Biochemist: The target is an XRE family transcriptional regulator from Pseudomonadota, possibly just one domain of it: METEPHQKTRPPAVAQHPGTLLREQVLPGLHLSISQAARDLGVARQTLHRILAGEAAITPAMAARLEQLCGVSSVFWLRCQNRHDLQRARKELDAVLRHIPLHPLSETIVKKIGAYDGR

The starting minibinder has 93 residues: MTNREAREAYRLFARIGERSPDLGGLVRMAQTFLRVLPVPYKKLAEHEALGGPRSRQAAAEYRLDIADVNEQLPPLAAEILRRERENARRRGQ

Here is the predicted structure of the unmutated complex.
């Protein structure tokens, strides 16, 4: 007996660049001009403009600066950036990824990797 | 730039981004410059009306925001339009 695979998959949520959150919520909520925010963060205005446009990543250094500026966790900023970047990379590499063969890991090794991620 | 001009430019860039996805990054930069512009104009007017040393300093910060847009947006817009004309030629238009 053959059963057609039925996967209940949700479409992936759009992973917005975290610069959108910074532009639309954080800077307005702090009542900071872009010039003042760049000065307070210690970065060039052009660097901040690129982040706000989604054209530069929030790096770990920038995430740490943002945590000091507004209290939003550096880990949160990095997680948002990684989700956006990974979603974009998967779209751009779709054809390449389909040609990479799967070499499955043993269940034992997968469990060890999972325990490592918790640290 | 007037509010009407900014809205018209924003919509133009949106249409270009739809037709030419390869220009998406440039379009997002241009739209972001346009999107941030109303706040410094409003704040500048408020601080100039108040006067005093704190308001003069705040006004200077908002003038920097406006100057940044005025310096960077026009050459960015020109580059977007130049590349879109090239893309349109390739599409046979």
């Amino acid at each position: 007996m053959e059963t057609e695979p039925h996967q209940k998959t949700r479409p992936p949520a759009v992973a917005q660049h975290p610069g959108t959150l910074l532009r639309e919520q954080v800077l307005p909520g702090l009542h900071l001009s872009i010039s003042q925010a760049a000065r307070d963060l210690g970065v060039a205005r052009q660097t901040l403009h690129r982040i706000l446009a989604g054209e530069a990543a929030i790096t770990p250094a920038m995430a740490a600066r943002l945590e000091q500026l507004c209290g939003v966790s550096s880990v949160f900023w990095l997680r948002c950036q990684n989700r956006h970047d990974l979603q974009r990379a998967r779209k751009e590499l779709d054809a390449v990824l389909r040609h990479i063969p799967l070499h499955p890991l043993s269940e034992t090794i997968v469990k060890k990797i999972g325990a490592y991620d918790g640290r | 730039m007037t509010n009407r001009e900014a809205r018209e430019a924003y919509r133009l860039f949106a249409r270009i981004g739809e037709r030419s996805p390869d220009l998406g990054g440039l379009v997002r930069m241009a739209q972001t410059f346009l999107r941030v512009l109303p706040v410094p104009y409003k704040k500048l007017a408020e601080h100039e009306a108040l006067g005093g040393p704190r308001s003069r300093q705040a006004a200077a910060e908002y003038r920097l925001d406006i100057a940044d847009v005025n310096e960077q947006l026009p050459p960015l817009a020109a580059e977007i339009l130049r590349r879109e004309r090239e893309n349109a030629r390739r599409r046979g238009q």

What does the site look like?

Structural biologist: The target's helices contribute Arg23, Ile34, Ser35, Gln36, Arg39, Arg45, Gln46, His49, Arg50, Leu52, Ala53 and Arg88, and its loops add His31, Leu32, Ser33 and Glu55. All structures and binding verdicts here are predictions, with no experimental support.

Biochemist: How does Gly25Ser, in the binder's second helix, compare with the starting sequence?

Structural biologist: The start has no reliable pose, so Gly25 has no contacts to describe. The serine design probably outperforms it and becomes the parent sequence, on which mutations are built. Ser25 hydrogen-bonds to target Glu55, which may help settle the helix against that loop.

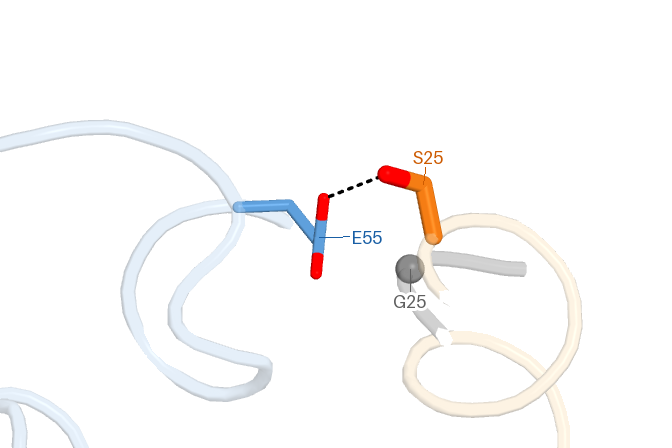
Gly25Ser beside target Glu55, with the old residue in gray, the new one in orange and the target's residues in blue. The close-ups each come from a single predicted structure, whose polar contacts are dashed; only those that persist from model to model count as bonds in the text.

Biochemist: Are Arg28Leu and Glu61Lys together a help, a hindrance or neither?

Structural biologist: Binder Arg28 forms a salt bridge with target Glu55, and Glu61, in the binder's third helix, forms one with target Arg39. The pair is a large predicted hindrance, leaving no dependable pose. Both bridges lose a partner and lysine would face a like charge, but I can't apportion the blame.

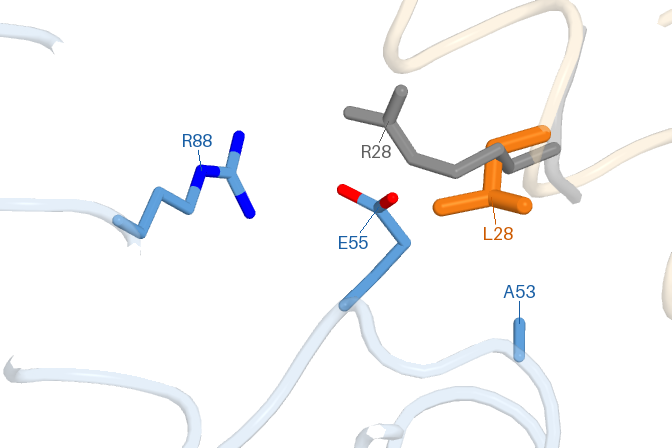
Arg28Leu, overlaid on the parent's pose, with target Ala53, Glu55 and Arg88.

Biochemist: Where does Leu64Asp rank against the parent sequence?

Structural biologist: Leu64 rests against target Ser35. The design ranks far below the parent in predicted binding and can't be placed with confidence. Perhaps this parent depends on leucine's packing, or on its greater tendency to form a helix.

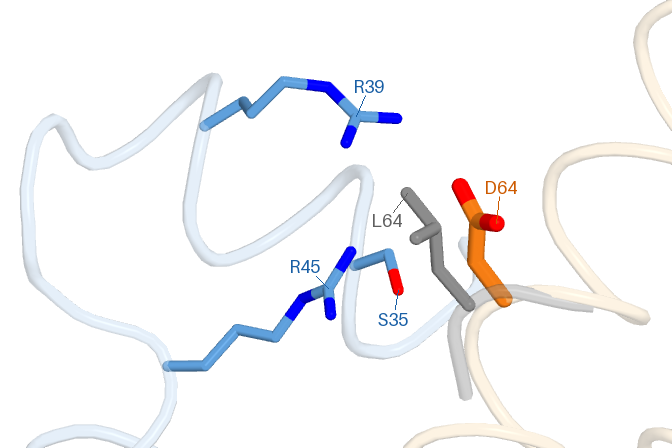
Leu64Asp with target Ser35, Arg39 and Arg45.

Biochemist: What's the binding verdict on Asp68Gly?

Structural biologist: Asp68 lies against target Arg45 in a salt bridge. The verdict is unfavorable, with much weaker binding expected and no clear pose. Glycine removes the charge and could also loosen the third helix.

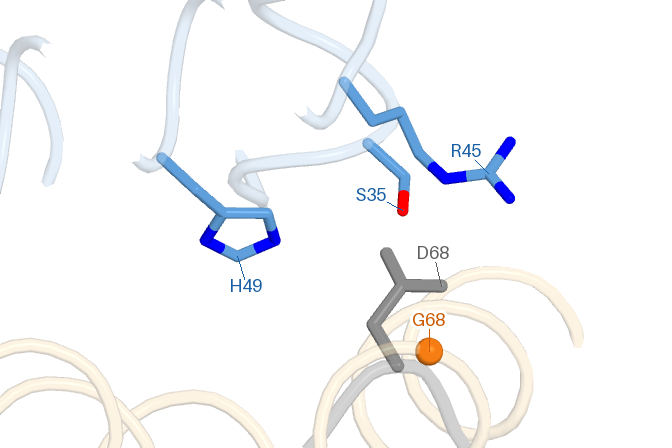
Asp68Gly, overlaid on the parent's pose, with target Ser35, Arg45 and His49.

Biochemist: How does Arg28Tyr affect the binder?

Structural biologist: Arg28 pairs with target Glu55 but also sits near the target's positive Arg88. The design probably underperforms the parent by a wide margin, and its placement is uncertain. Any relief from repulsion seems too small to repay the lost salt bridge.

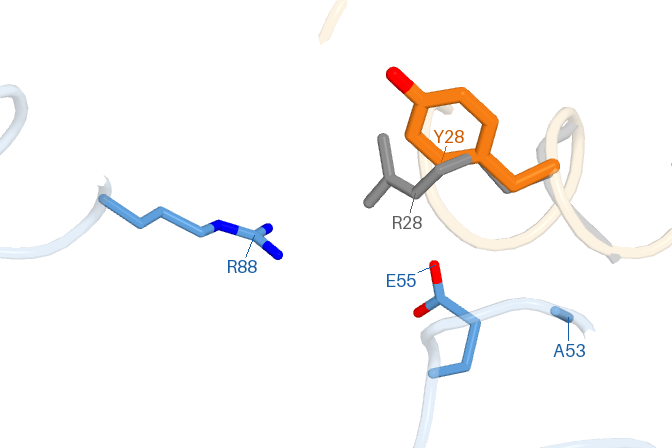
Arg28Tyr, superimposed on the parent's pose, with target Ala53, Glu55 and Arg88.

Biochemist: Does Met29Phe help, hinder or do neither?

Structural biologist: Met29 nestles among target Arg50, Ala53 and Glu55. The mutation is predicted to hinder binding severely, and no convincing complex emerges. Both side chains are hydrophobic, but a rigid ring may not fit where flexible methionine does.

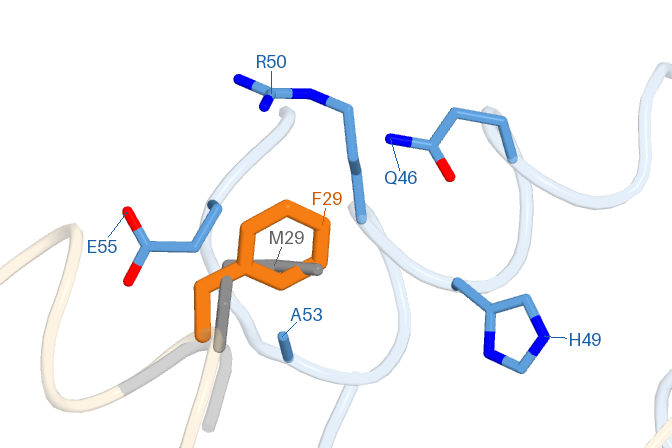
Met29Phe with target Gln46, His49, Arg50, Ala53 and Glu55.

Biochemist: How should I rank Arg28Gln?

Structural biologist: This again replaces the arginine lying against target Glu55. Predicted binding falls below the parent's, though less steeply than with tyrosine, and the pose is unresolved. Glutamine is polar and flexible but neutral, suggesting that the charge itself matters.

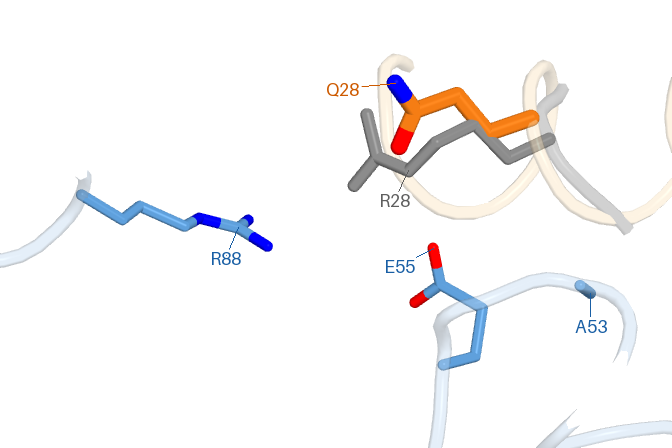
Arg28Gln, overlaid on the parent's pose, with target Ala53, Glu55 and Arg88.

Biochemist: What's the verdict on Tyr62Ser with Asp68Leu?

Structural biologist: Tyr62 leans on target Ser33, while Asp68 pairs with target Arg45. The prediction is strongly unfavorable, with no trustworthy pose. Losing the aspartate could suffice, as the glycine design suggests, so the tyrosine's own importance stays unknown.

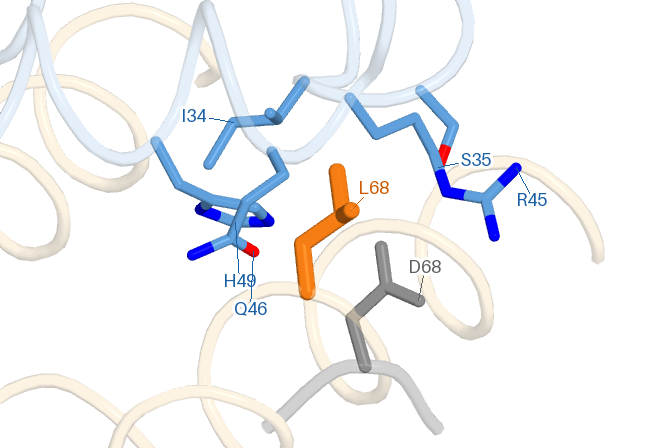
Asp68Leu, superimposed on the parent's pose, with target residues including Ser35, Arg45 and His49.

Biochemist: How does Ser25Ala compare with the parent sequence?

Structural biologist: Ser25 supplies a hydrogen bond to target Glu55. Alanine probably underperforms it badly, and the binder has no well-defined position. Only a hydroxyl is removed, so this parent appears to rely on that bond.

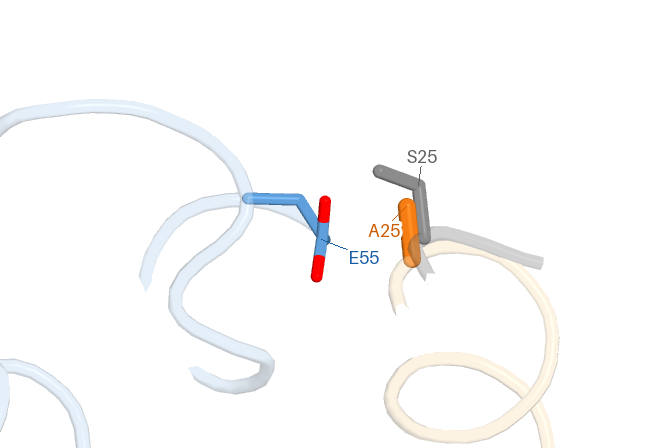
Ser25Ala beside target Glu55.

Biochemist: Is Glu61Asp a help, a hindrance or neither?

Structural biologist: Glu61 makes the salt bridge to target Arg39. The mutation is a large predicted help, and this design becomes the parent sequence. Asp61 keeps the bridge, and its backbone now hydrogen-bonds to target Ser35. The shorter side chain may let the helix sit more snugly while preserving the charge pair.

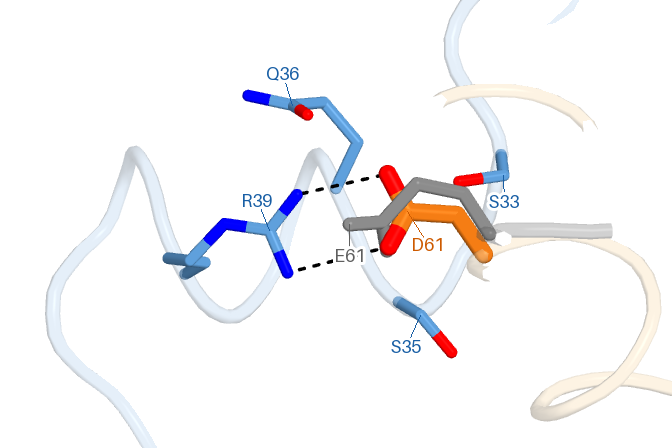
Glu61Asp with target Ser33, Ser35, Gln36 and Arg39.

Biochemist: Where does the design with Thr32His and Pro40Ala rank?

Structural biologist: Thr32 touches target Leu52 and Ala53, while Pro40 has no lasting target contact. The design ranks above the parent in predicted binding, and both mutations are carried forward. His32 retains those contacts and adds packing and a hydrogen bond with target His49. Binder Arg35 also replaces Val36 against target Arg23. Ala40 still makes no consistent contact, but removing a proline could steady the helix, so neither mutation gets sole credit.

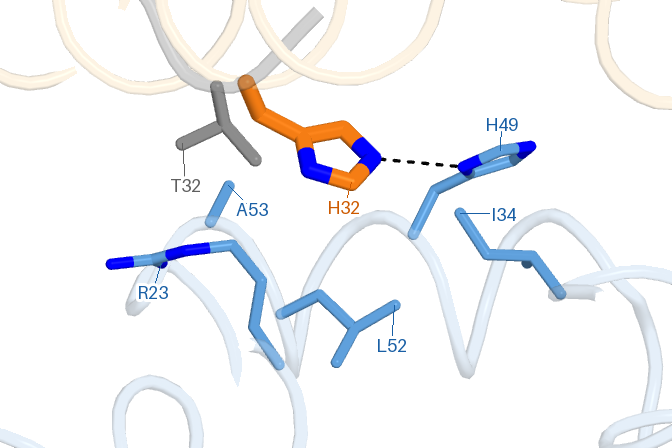
Thr32His with target Arg23, Ile34, His49, Leu52 and Ala53.

Biochemist: What's the verdict on the reversion Ser25Gly?

Structural biologist: Ser25 still hydrogen-bonds to target Glu55. The prediction is indifferent, with no real change in binding, so serine stays. Glycine only grazes that glutamate. Presumably the mutations adopted elsewhere now make the bond dispensable.

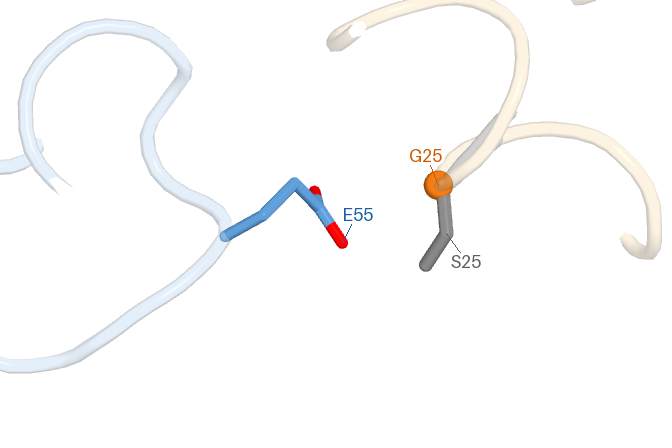
Ser25Gly beside target Glu55.

Biochemist: How does Leu64Asp fare in this parent sequence?

Structural biologist: Leu64 still rests on target Ser35. This time the design probably matches the parent, which keeps its leucine. Asp64 just brushes target Ser35 and Arg45. The contrast with its earlier result suggests that a mutation's cost depends on how well the remaining interface holds.

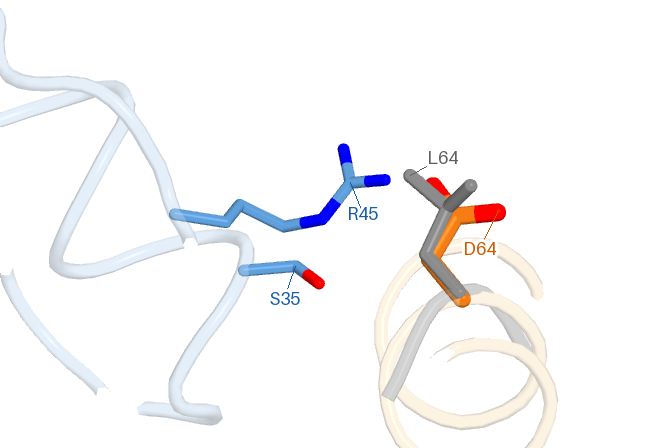
Leu64Asp with target Ser35 and Arg45.

Biochemist: And Leu64Arg: help, hindrance or neither?

Structural biologist: It replaces the same leucine against target Ser35. Neither, according to the prediction, and it isn't kept. Arg64 lies against target Ser35 and Arg45, and binder Tyr62 gains a hydrogen bond to the backbone of target Ser33. Those added contacts may offset repulsion between the arginines.

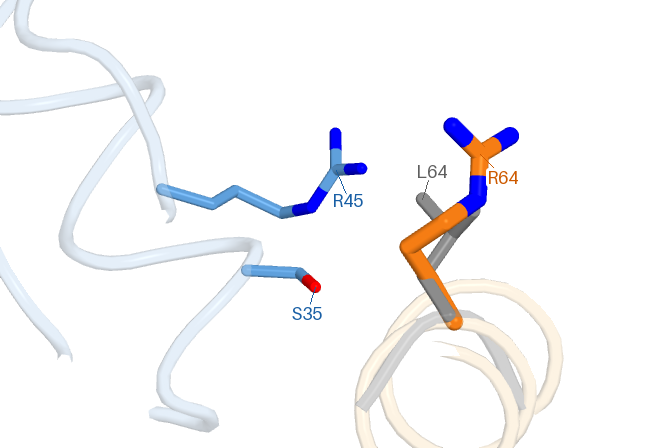
Leu64Arg with target Ser35 and Arg45.

Biochemist: How does His32Trp with Asp61Thr rank?

Structural biologist: His32 contacts target His49, Leu52 and Ala53, while Asp61 engages target Ser35 and Arg39 and, in this parent, Gln36. The design ranks below the parent in modelled binding. Trp32 keeps histidine's contacts and reaches target Ile34 and Arg23, while binder Arg35 loses its packing on the latter. Thr61 still touches target Gln36 but trades the salt bridge and backbone bond for a hydrogen bond to target Ser33. Either the added bulk or that trade could be responsible.

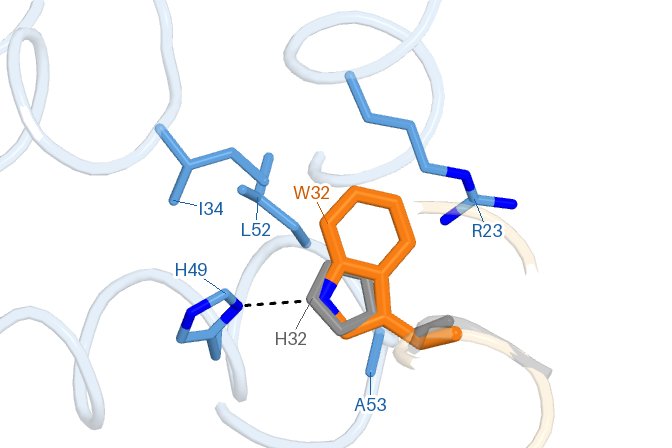
His32Trp with target Arg23, Ile34, His49, Leu52 and Ala53.

Biochemist: What's the binding verdict on Ser25His?

Structural biologist: It removes the hydroxyl bonded to target Glu55. No real change in binding is expected, and the parent stands. His25 scarcely meets the glutamate, again suggesting that this position has become tolerant.

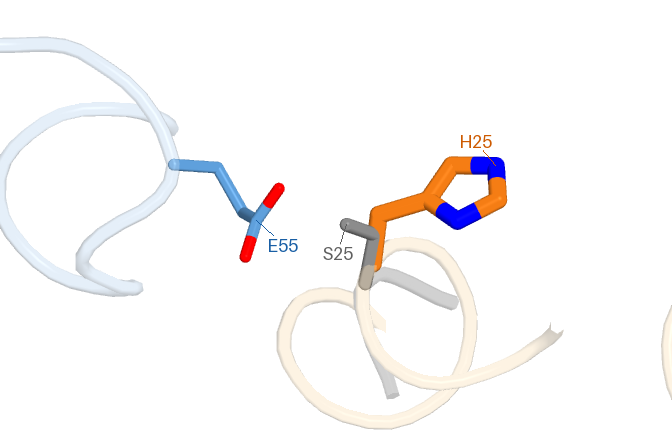
Ser25His beside target Glu55.

Biochemist: How does Gln72Arg compare with the parent?

Structural biologist: Gln72, in the third helix, hydrogen-bonds to target Gln46. The design probably matches the parent and isn't adopted. Arg72 preserves the bond and adds packing on the same residue, so either long polar side chain seems adequate.

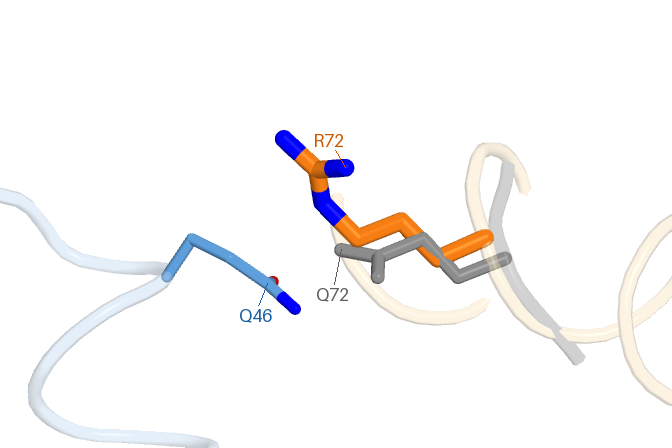
Gln72Arg beside target Gln46.

Biochemist: Does Asp61Thr alone help, hinder or do neither?

Structural biologist: Asp61 has its backbone bond to target Ser35, packing on Gln36 and bridge to Arg39. Neither, really, in predicted binding, so aspartate stays. Thr61 touches target Gln36 and hydrogen-bonds to Ser33, which may compensate. That points to tryptophan, alone or in combination with threonine, as the trouble in the paired design.

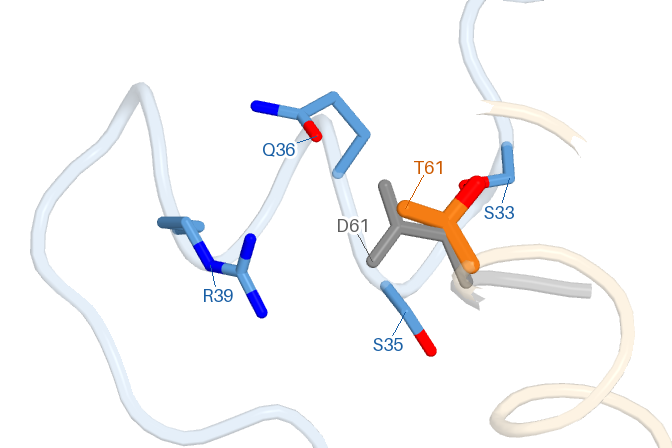
Asp61Thr with target Ser33, Ser35, Gln36 and Arg39.

Biochemist: Where does Asp65Gly rank?

Structural biologist: Asp65 hydrogen-bonds to the backbone of target Ile34 and Ser35, bonds to that serine's side chain, and packs against the isoleucine. Predicted binding falls far below the parent's, with no credible pose. The carboxylate likely anchors the binder here, and glycine may also destabilize the helix.

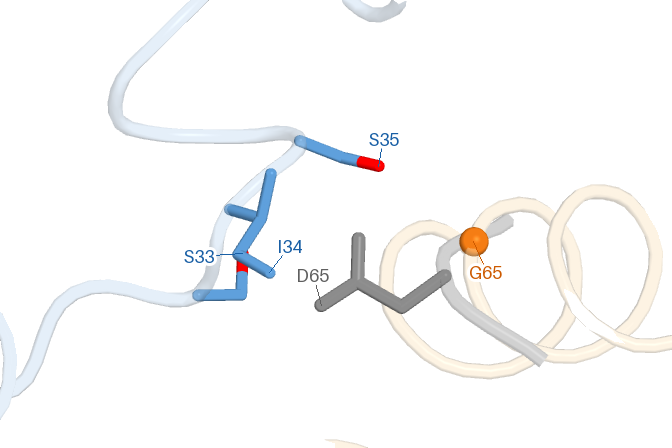
Asp65Gly, overlaid on the parent's pose, with target Ser33, Ile34 and Ser35.

Biochemist: Which design comes out best overall?

Structural biologist: The one carrying Gly25Ser, Thr32His, Pro40Ala and Glu61Asp. It ranks far above the start in predicted binding, with a confidently modelled interface along its second and third helices.

Its sequence is: MTNREAREAYRLFARIGERSPDLGSLVRMAQHFLRVLPVAYKKLAEHEALGGPRSRQAAADYRLDIADVNEQLPPLAAEILRRERENARRRGQ

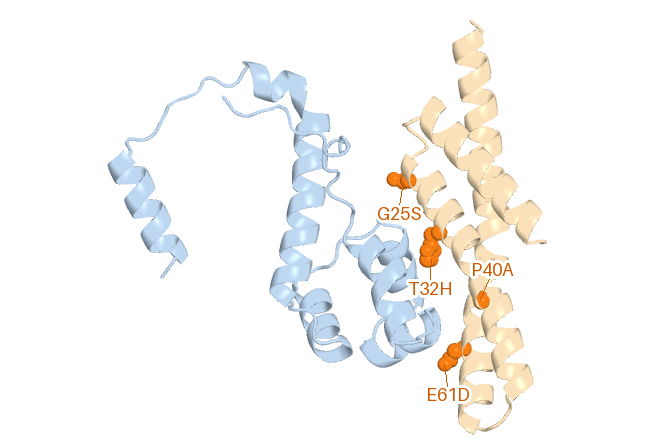
The whole final complex, with the target in pale blue, the binder in pale orange and side chains that differ from the start as orange spheres.

Biochemist: So what does this target want from a binder?

Structural biologist: On the binder's third helix, the predictions favor Asp65 against target Ile34 and Ser35, and Asp68 against target Arg45. Position 61 seems to prefer a short polar side chain, since aspartate beats glutamate and threonine does about as well as aspartate.

On the second helix, they favor positive Arg28 opposite target Glu55, flexible Met29 against target Arg50 and Ala53, and His32 against target His49, although histidine's gain is seen only alongside binder Ala40. Binder Ser25 and Leu64 matter in the earlier, more fragile parent and tolerate changes later, while position 72 accepts glutamine or arginine.

The predictions argue against neutral replacements at binder position 28, phenylalanine at 29, losing the aspartate at 65 or 68 and, less certainly, tryptophan at 32.